Side-chain preferences of a minibinder against an archaeal C_GCAxxG_C_C protein

The surface covered by the binder lies mostly near the N-terminus of the target, a C_GCAxxG_C_C family protein from Candidatus Lokiarchaeota archaeon. It comprises the first helix, the loop that follows, and neighboring helical residues. The binder has 74 residues and meets this surface with two helices. All structures and outcomes described here are computed, and none is a laboratory measurement.

Target sequence: MSRIEEAVSYFKGNCNCAQSVLSSYSTQYGLDRDKALKISTGFGGGMARFGRTCGAVTGAYIVIGLKYGMGINNNVEAKEKTYQVIREFSERFQKSYGSVLCKELLGCDINTPEGKVYFDQNELFEKKCLQYVKNSAEILELLL

Starting binder sequence: SAAEVARLSRRIQRLFTQEVQGYDEADRVEAALAGTSSRRNSARYERRLAELAALIERLVRQKQRLRRQRKRAQ

The predicted pose of the binder on its target:
Amino acid sequence: MSRIEEAVSYFKGNCNCAQSVLSSYSTQYGLDRDKALKISTGFGGGMARFGRTCGAVTGAYIVIGLKYGMGINNNVEAKEKTYQVIREFSERFQKSYGSVLCKELLGCDINTPEGKVYFDQNELFEKKCLQYVKNSAEILELLL
Amino acid sequence: SAAEVARLSRRIQRLFTQEVQGYDEADRVEAALAGTSSRRNSARYERRLAELAALIERLVRQKQRLRRQRKRAQ
Repeated sequence: MSRIEEAVSYFKGNCNCAQSVLSSYSTQYGLDRDKALKISTGFGGGMARFGRTCGAVTGAYIVIGLKYGMGINNNVEAKEKTYQVIREFSERFQKSYGSVLCKELLGCDINTPEGKVYFDQNELFEKKCLQYVKNSAEILELLL
Repeated sequence: SAAEVARLSRRIQRLFTQEVQGYDEADRVEAALAGTSSRRNSARYERRLAELAALIERLVRQKQRLRRQRKRAQ
């Protein structure tokens, strides 16, 4: 079972983008799935539907932090390494889609009735958001 | 109806819990597989991973069916 397939399966179910990515990778780095789901809940819809950074991207940032981040016993350069990997992740994602911002990626504001109707009518969950979750996991496979 | 949506939502949540438990067990079995040099133990762990993959696939398909039913009931 691949972590990419796991992330896609969560997203097809009842998880948001951030939950799908973080909970698929987190156990490799000592964060159980229940805590990962809780921590990432608020990052859906570009941070609570504000249309900011896509949950597939923020979920990946947390995974990168779990692997490379500065803890109490890590290398003093861990902050810079983490930033470097996050920049590379973001550049790859932006190369594929032109943005990391949920509102820009979708072309609508899902926090409005009009934006939600547009989202549903154009099937953006299946046609865009699922692809972002899958691609986020694919990029993580390259960088982790 | 609201009652039907609530019932379907609870069923979806129960399936999701089982799915997460399946992935948690798969992680433990994968760790055991990596830590063994026994061919007999390796074969046993690989069979268990195949069983878990099949179980998870069935759970996901069932969740998707219930999600479609819930969407129609809304």

On the binder's first helix, F16, E19, V20 and Y23 face a patch around the target's S9, Y10, R33 and L37, while D24 and D27 pair with target arginines. The second helix runs past the target's M1 and S9 to the loop at G13. Each variant is made from, and compared with, the best design so far, called the reference.

With F16V, D27Y and E30Q installed, the binder is predicted to be far inferior, and it cannot be placed reliably on the target. Valine shortens a side chain that covered the target's Y10, N14, C15 and L37, and tyrosine removes the charge that paired with R3 and R33. E30 only grazed M1 and R3. No single edit can be assigned the loss.

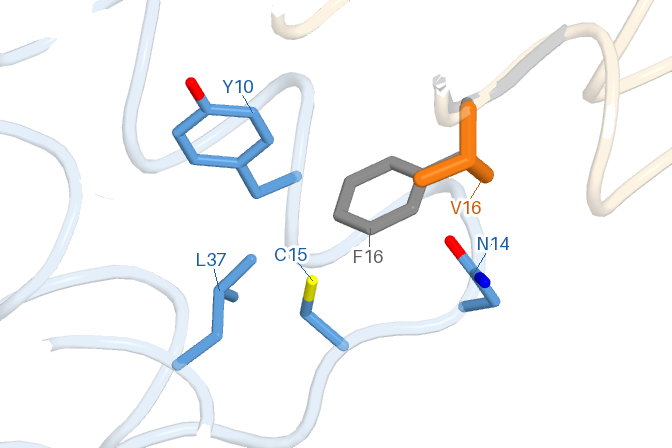
F16V overlaid on the earlier pose near target Y10, N14, C15 and L37, with the old side chain gray, the new one orange and target residues blue. Only one of the repeated predictions is pictured each time, with dashes for its possible hydrogen bonds; only those that persist from model to model count as bonds in the text.

When R67S is applied, contact with the target should strengthen. On the second helix, arginine hydrogen-bonded to the backbone of target K12 and G13. Serine keeps the G13 bond, while binder V60 and K63 gain contacts with K12. A shorter side chain may let the helix settle closer to the loop. This variant becomes the reference.

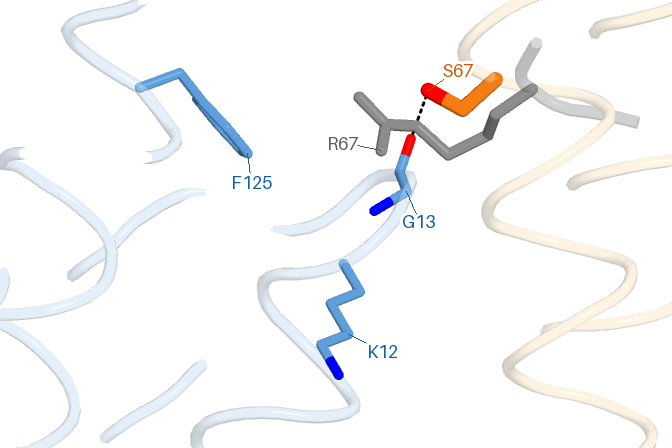
R67S with target K12, G13 and F125.

What E19H produces is much weaker predicted binding, with no dependable placement. The glutamate hydrogen-bonded to target S9 and lay against Y10. A rigid imidazole ring may be unable to reproduce that arrangement among its present neighbors.

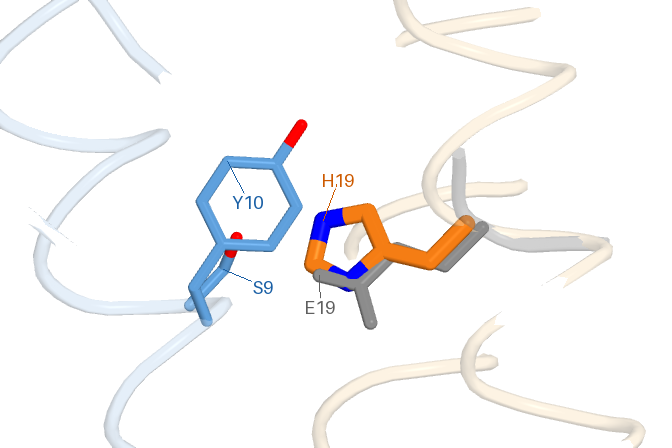
E19H overlaid on the earlier pose near target S9 and Y10.

With V20L installed, the binder is expected to prove far inferior. Valine rested against target R33, whereas leucine meets Y10 instead. Binder E19 loses its contact with Y10, and V60 and K63 lose theirs with K12. The longer side chain seems to disturb the seating of both helices.

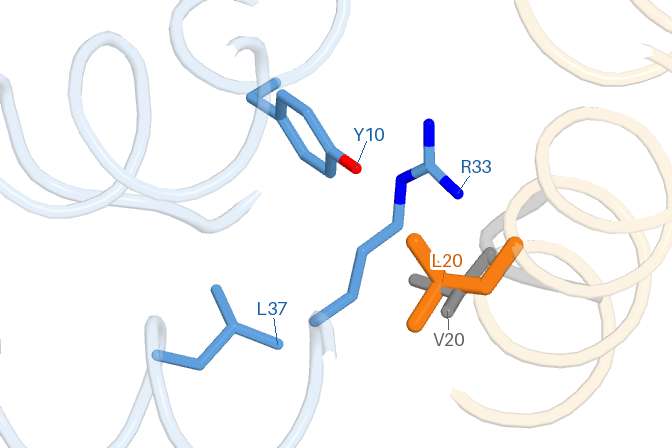
V20L with target Y10, R33 and L37.

When F16H, E19H and Y23F are applied together, contact with the target should strengthen greatly. H16 only brushes target C15 and L37, while H19 maintains the S9 hydrogen bond and the Y10 contact. F23 gives up the tyrosine's bond to S9 but lies against M1, E6, S9, Y10 and R33. Binder V20 now reaches L37, and Q64 bonds to the K12 backbone. Since E19H alone was unfavorable, its effect evidently depends on its neighbors. All three edits enter the reference.

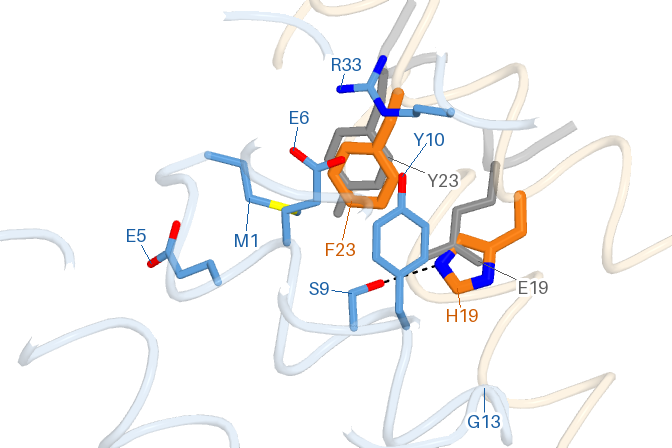
Y23F and E19H with target M1, E6, S9, Y10 and R33.

What F23Y produces is far weaker binding in the prediction, which no longer settles on a pose. Restoring the hydroxyl is the only change, so its absence matters in this background. The starting design accommodated Y23 beside E19, but both variants pairing Y23 with H19 fare badly, suggesting that these two side chains compete for room at target S9.

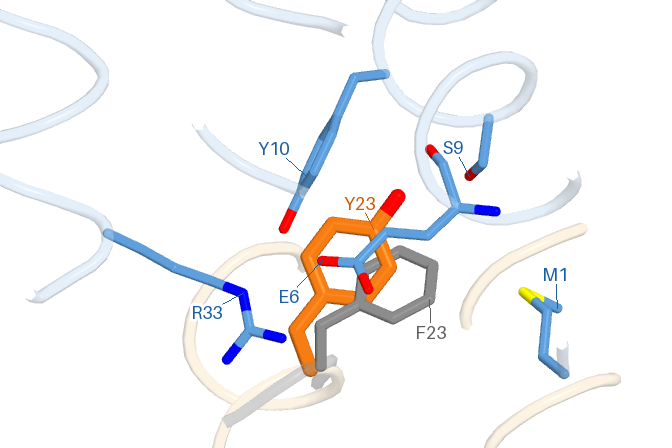
F23Y overlaid on the earlier pose near target M1, E6, S9, Y10 and R33.

With F23L, D27Y and K63E installed, the binder is predicted to be much poorer, and its position becomes uncertain. The edits remove the ring that lay against target Y10, the charge paired with R3 and R33, and the amine available to the G13 backbone. Any of these could contribute.

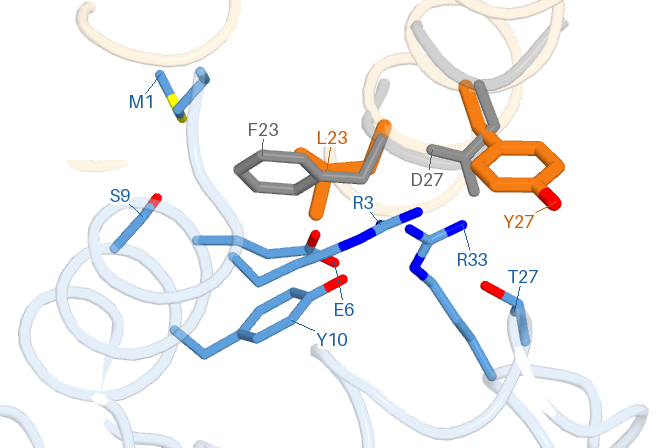
F23L and D27Y overlaid on the earlier pose near target R3, Y10, T27 and R33.

When D24M is applied, contact should weaken sharply, and no credible complex emerges. The aspartate formed a salt bridge with target R33, which neutral methionine cannot replace. This charge pair probably helps to anchor the first helix.

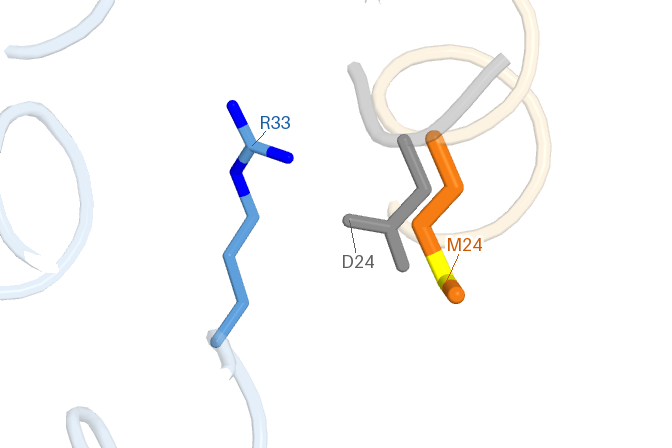
D24M overlaid on the earlier pose near target R33.

What K63S produces is essentially unaltered predicted binding. Lysine lay against target G13 and bonded to its backbone, whereas serine scarcely reaches it. Binder Q64 and S67 also lose hydrogen bonds, but H16 gains contact with N14 and L37. The lysine's bond appears dispensable, and the reference is unchanged.

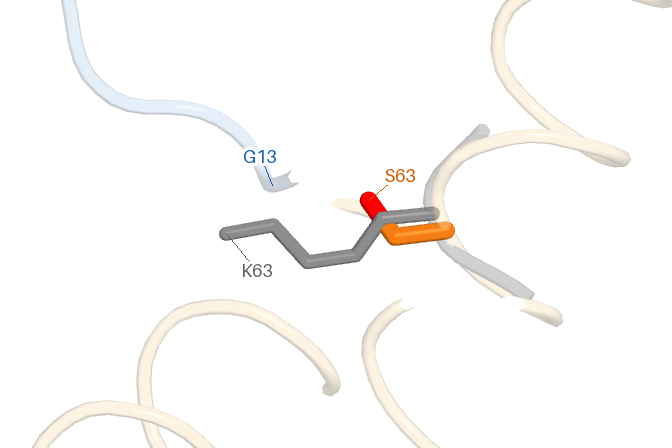
K63S with target G13.

With V20E installed, the binder is expected to be far inferior. Glutamate touches target Y10 and R33 but leaves L37, and binder D27 loses its salt bridge to R33. Although an acid beside an arginine looks attractive, this position seems better suited to a compact nonpolar group.

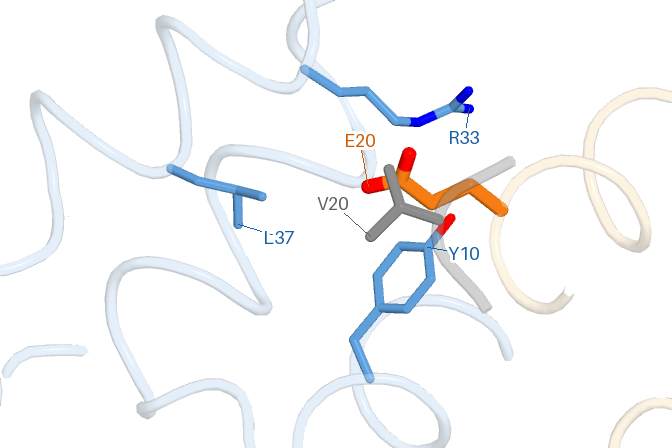
V20E with target Y10, R33 and L37.

When D27I is applied, contact with the target should weaken greatly. Isoleucine still touches target R3, but the salt bridges to R3 and R33 are gone. Binder F23 also slips away from Y10 and R33, suggesting that the aspartate helps hold the neighboring ring in place.

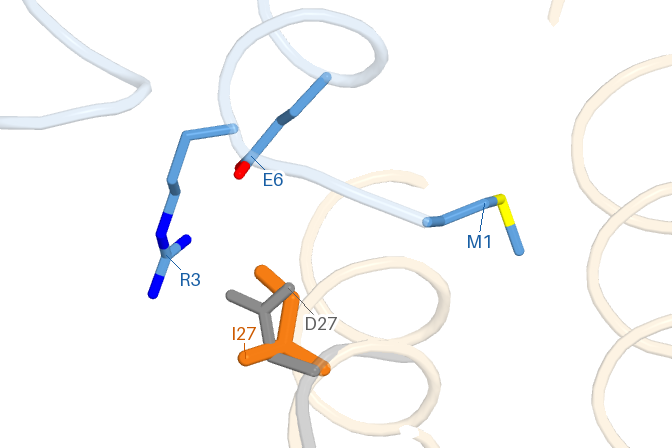
D27I with target M1, R3 and E6, the old binder overlaid on the new pose.

What D27Q produces is much weaker predicted binding. Glutamine is polar but neutral, and it makes only glancing contact with target R3, E6 and R33. Taken with the isoleucine result, this implies that the site needs a negative charge and that polarity alone is insufficient.

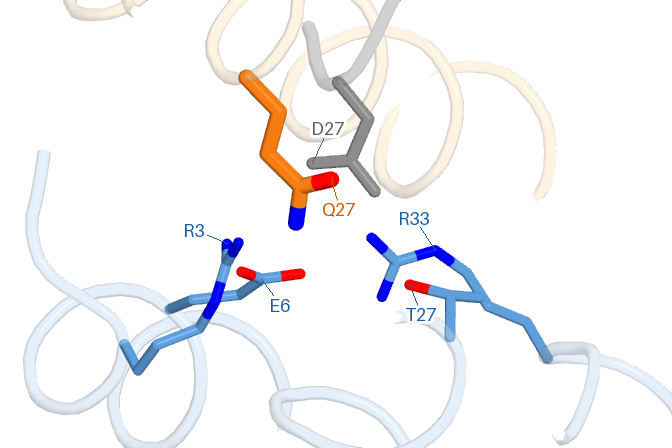
D27Q with target R3, E6, T27 and R33.

With F23Q installed, the binder is predicted to be far inferior and has no well-defined pose. A flexible amide presumably cannot replace the broad nonpolar face that phenylalanine offers to the target's M1, Y10 and surrounding residues.

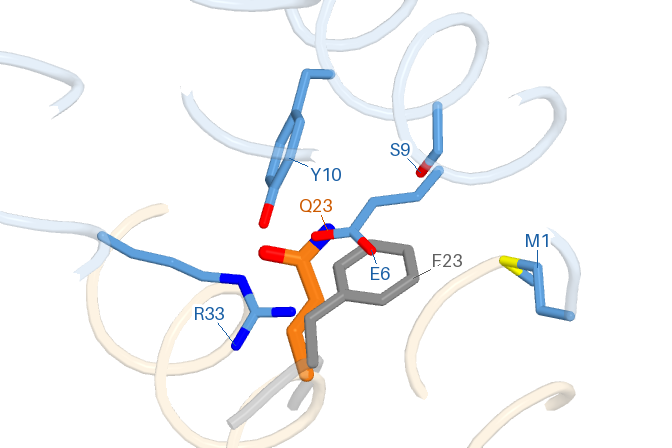
F23Q overlaid on the earlier pose near target M1, E6, S9, Y10 and R33.

When D24A, I56E and K71E are applied, contact should weaken drastically, leaving the placement unresolved. Alanine removes the salt bridge to target R33. Glutamate replaces an isoleucine that grazed S9, and also a lysine that paired with D120 while lying near the like-charged K116. The result agrees with D24M, although the three effects cannot be separated.

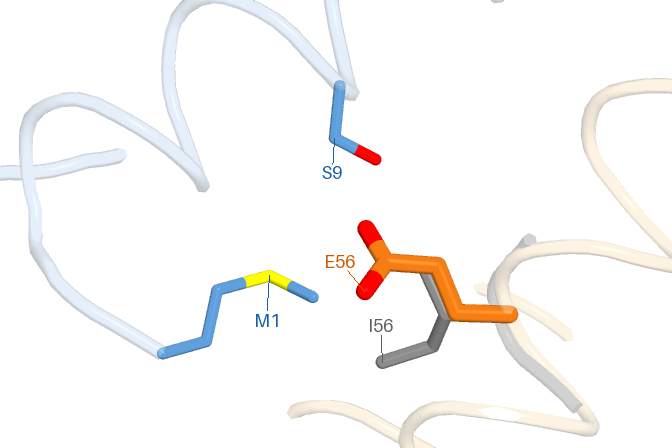
I56E overlaid on the earlier pose near target M1 and S9.

What K63M produces is tighter predicted binding. Methionine gives up the hydrogen bond to target G13 but still lies against that residue, and binder I12 and H16 gain contact with N14. As with serine, Q64 and S67 lose hydrogen bonds and F23 leaves R33. The advantage over serine may come from covering the exposed glycine, and that over lysine from doing so without a charge. K63M joins the reference.

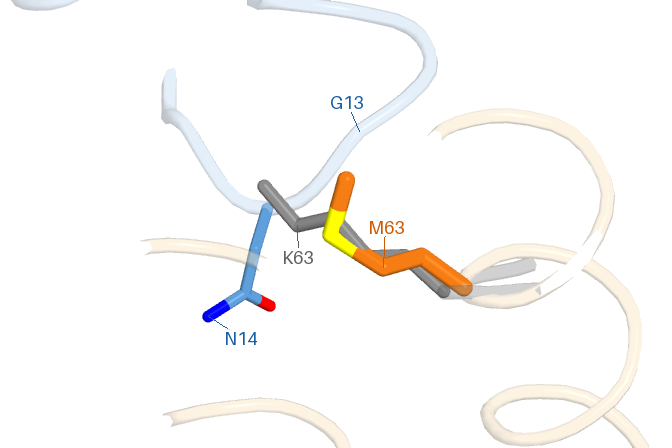
K63M with target G13 and N14.

With K71M installed, the binder is expected to be about equivalent. Methionine makes no lasting contact with the target, so both the attraction to D120 and the repulsion from K116 disappear. These may cancel, or both may be minor at the edge of the interface. The reference keeps K71.

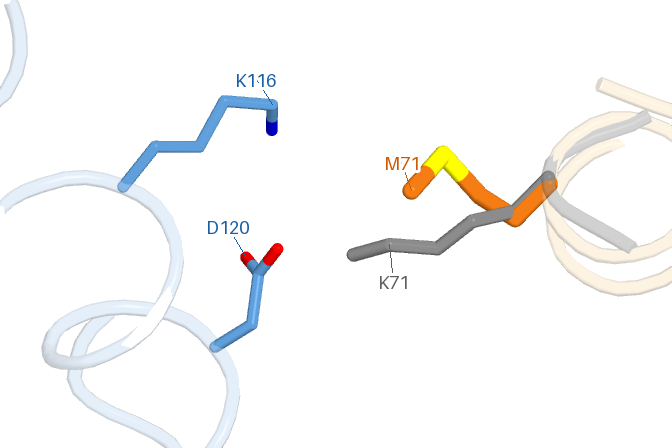
K71M with target K116 and D120.

When F23Q is applied to this newer reference, contact should again weaken greatly, with no trustworthy pose. The ring it removes lay against target M1, E6, S9 and Y10, and M63 evidently does not compensate for its loss.

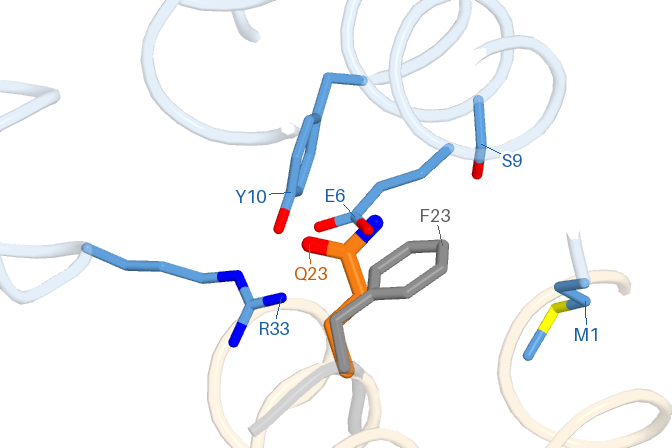
F23Q overlaid on the pose of the M63 reference near target M1, E6, S9, Y10 and R33.

What V20Y produces is weaker predicted binding. Tyrosine retains the valine's contacts with target R33 and L37 and adds Y10, but binder D27 loses its hydrogen bond to T27 and its salt bridge to R33. As with leucine and glutamate, a larger residue here seems to cost interactions elsewhere.

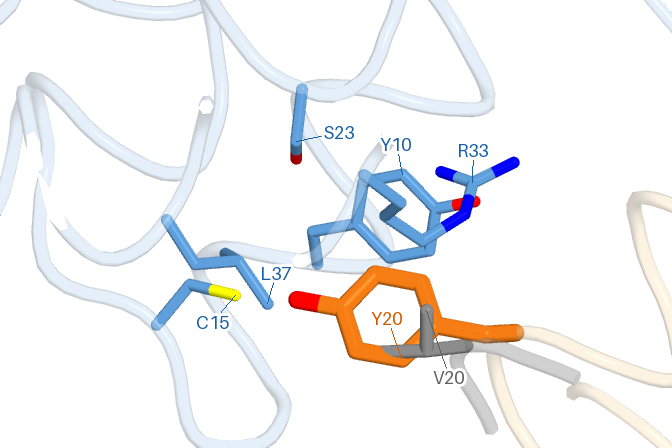
V20Y with target Y10, C15, S23, R33 and L37.

With F23R, V60T and M63H installed, the binder is predicted to be far inferior and cannot be positioned with confidence. Charged or polar groups replace the nonpolar side chains at the target's Y10, K12 and G13. The earlier results at position 23 make F23R a plausible cause, but it is not tested alone.

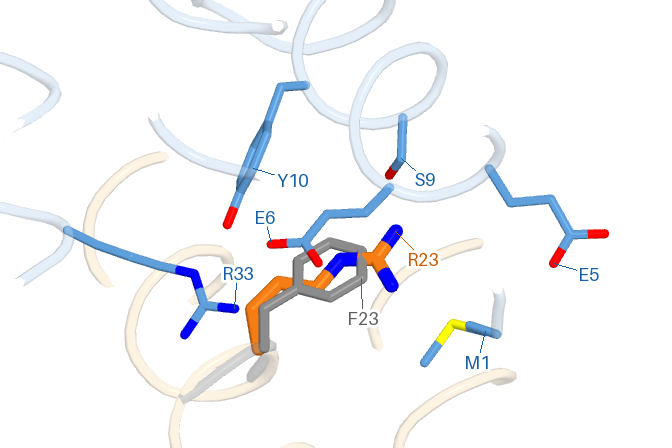
F23R overlaid on the earlier pose near target M1, E5, E6, S9, Y10 and R33.

The best design overall is the K63M variant, which also carries F16H, E19H, Y23F and R67S. It has a confidently modelled interface and is predicted to bind far better than the starting design.

Final binder sequence: SAAEVARLSRRIQRLHTQHVQGFDEADRVEAALAGTSSRRNSARYERRLAELAALIERLVRQMQRLSRQRKRAQ

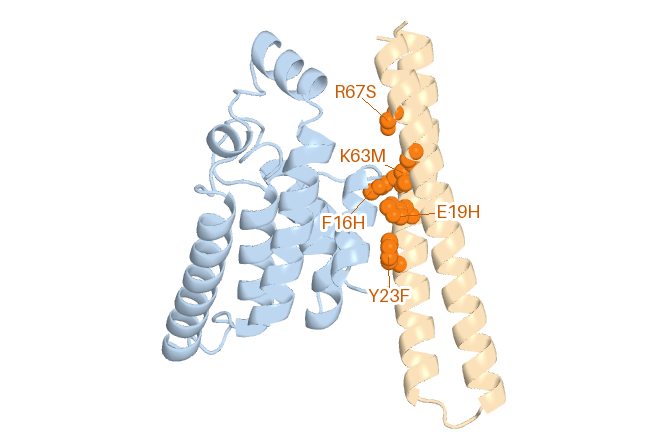
The final complex, with the target pale blue, the binder pale orange and side chains that differ from the start as orange spheres.

The predictions favor a binder whose first helix carries the interface through a nonpolar center flanked by acids. Position 23 calls for phenylalanine against the target's M1, E6, S9 and Y10, and position 20 for a compact valine against R33 and L37. Aspartates are preferred at 24, facing R33, and at 27, facing R3 and R33. Histidines at 16 and 19, beside N14 and S9, are supported only in combination with F23. On the second helix, the target's loop around G13 favors methionine at 63 and a small serine at 67, while position 71 accepts lysine or methionine. The changes to avoid, according to these models, are enlarging residue 20, neutralizing either aspartate, replacing the ring at 23 with a polar chain, and pairing Y23 with H19.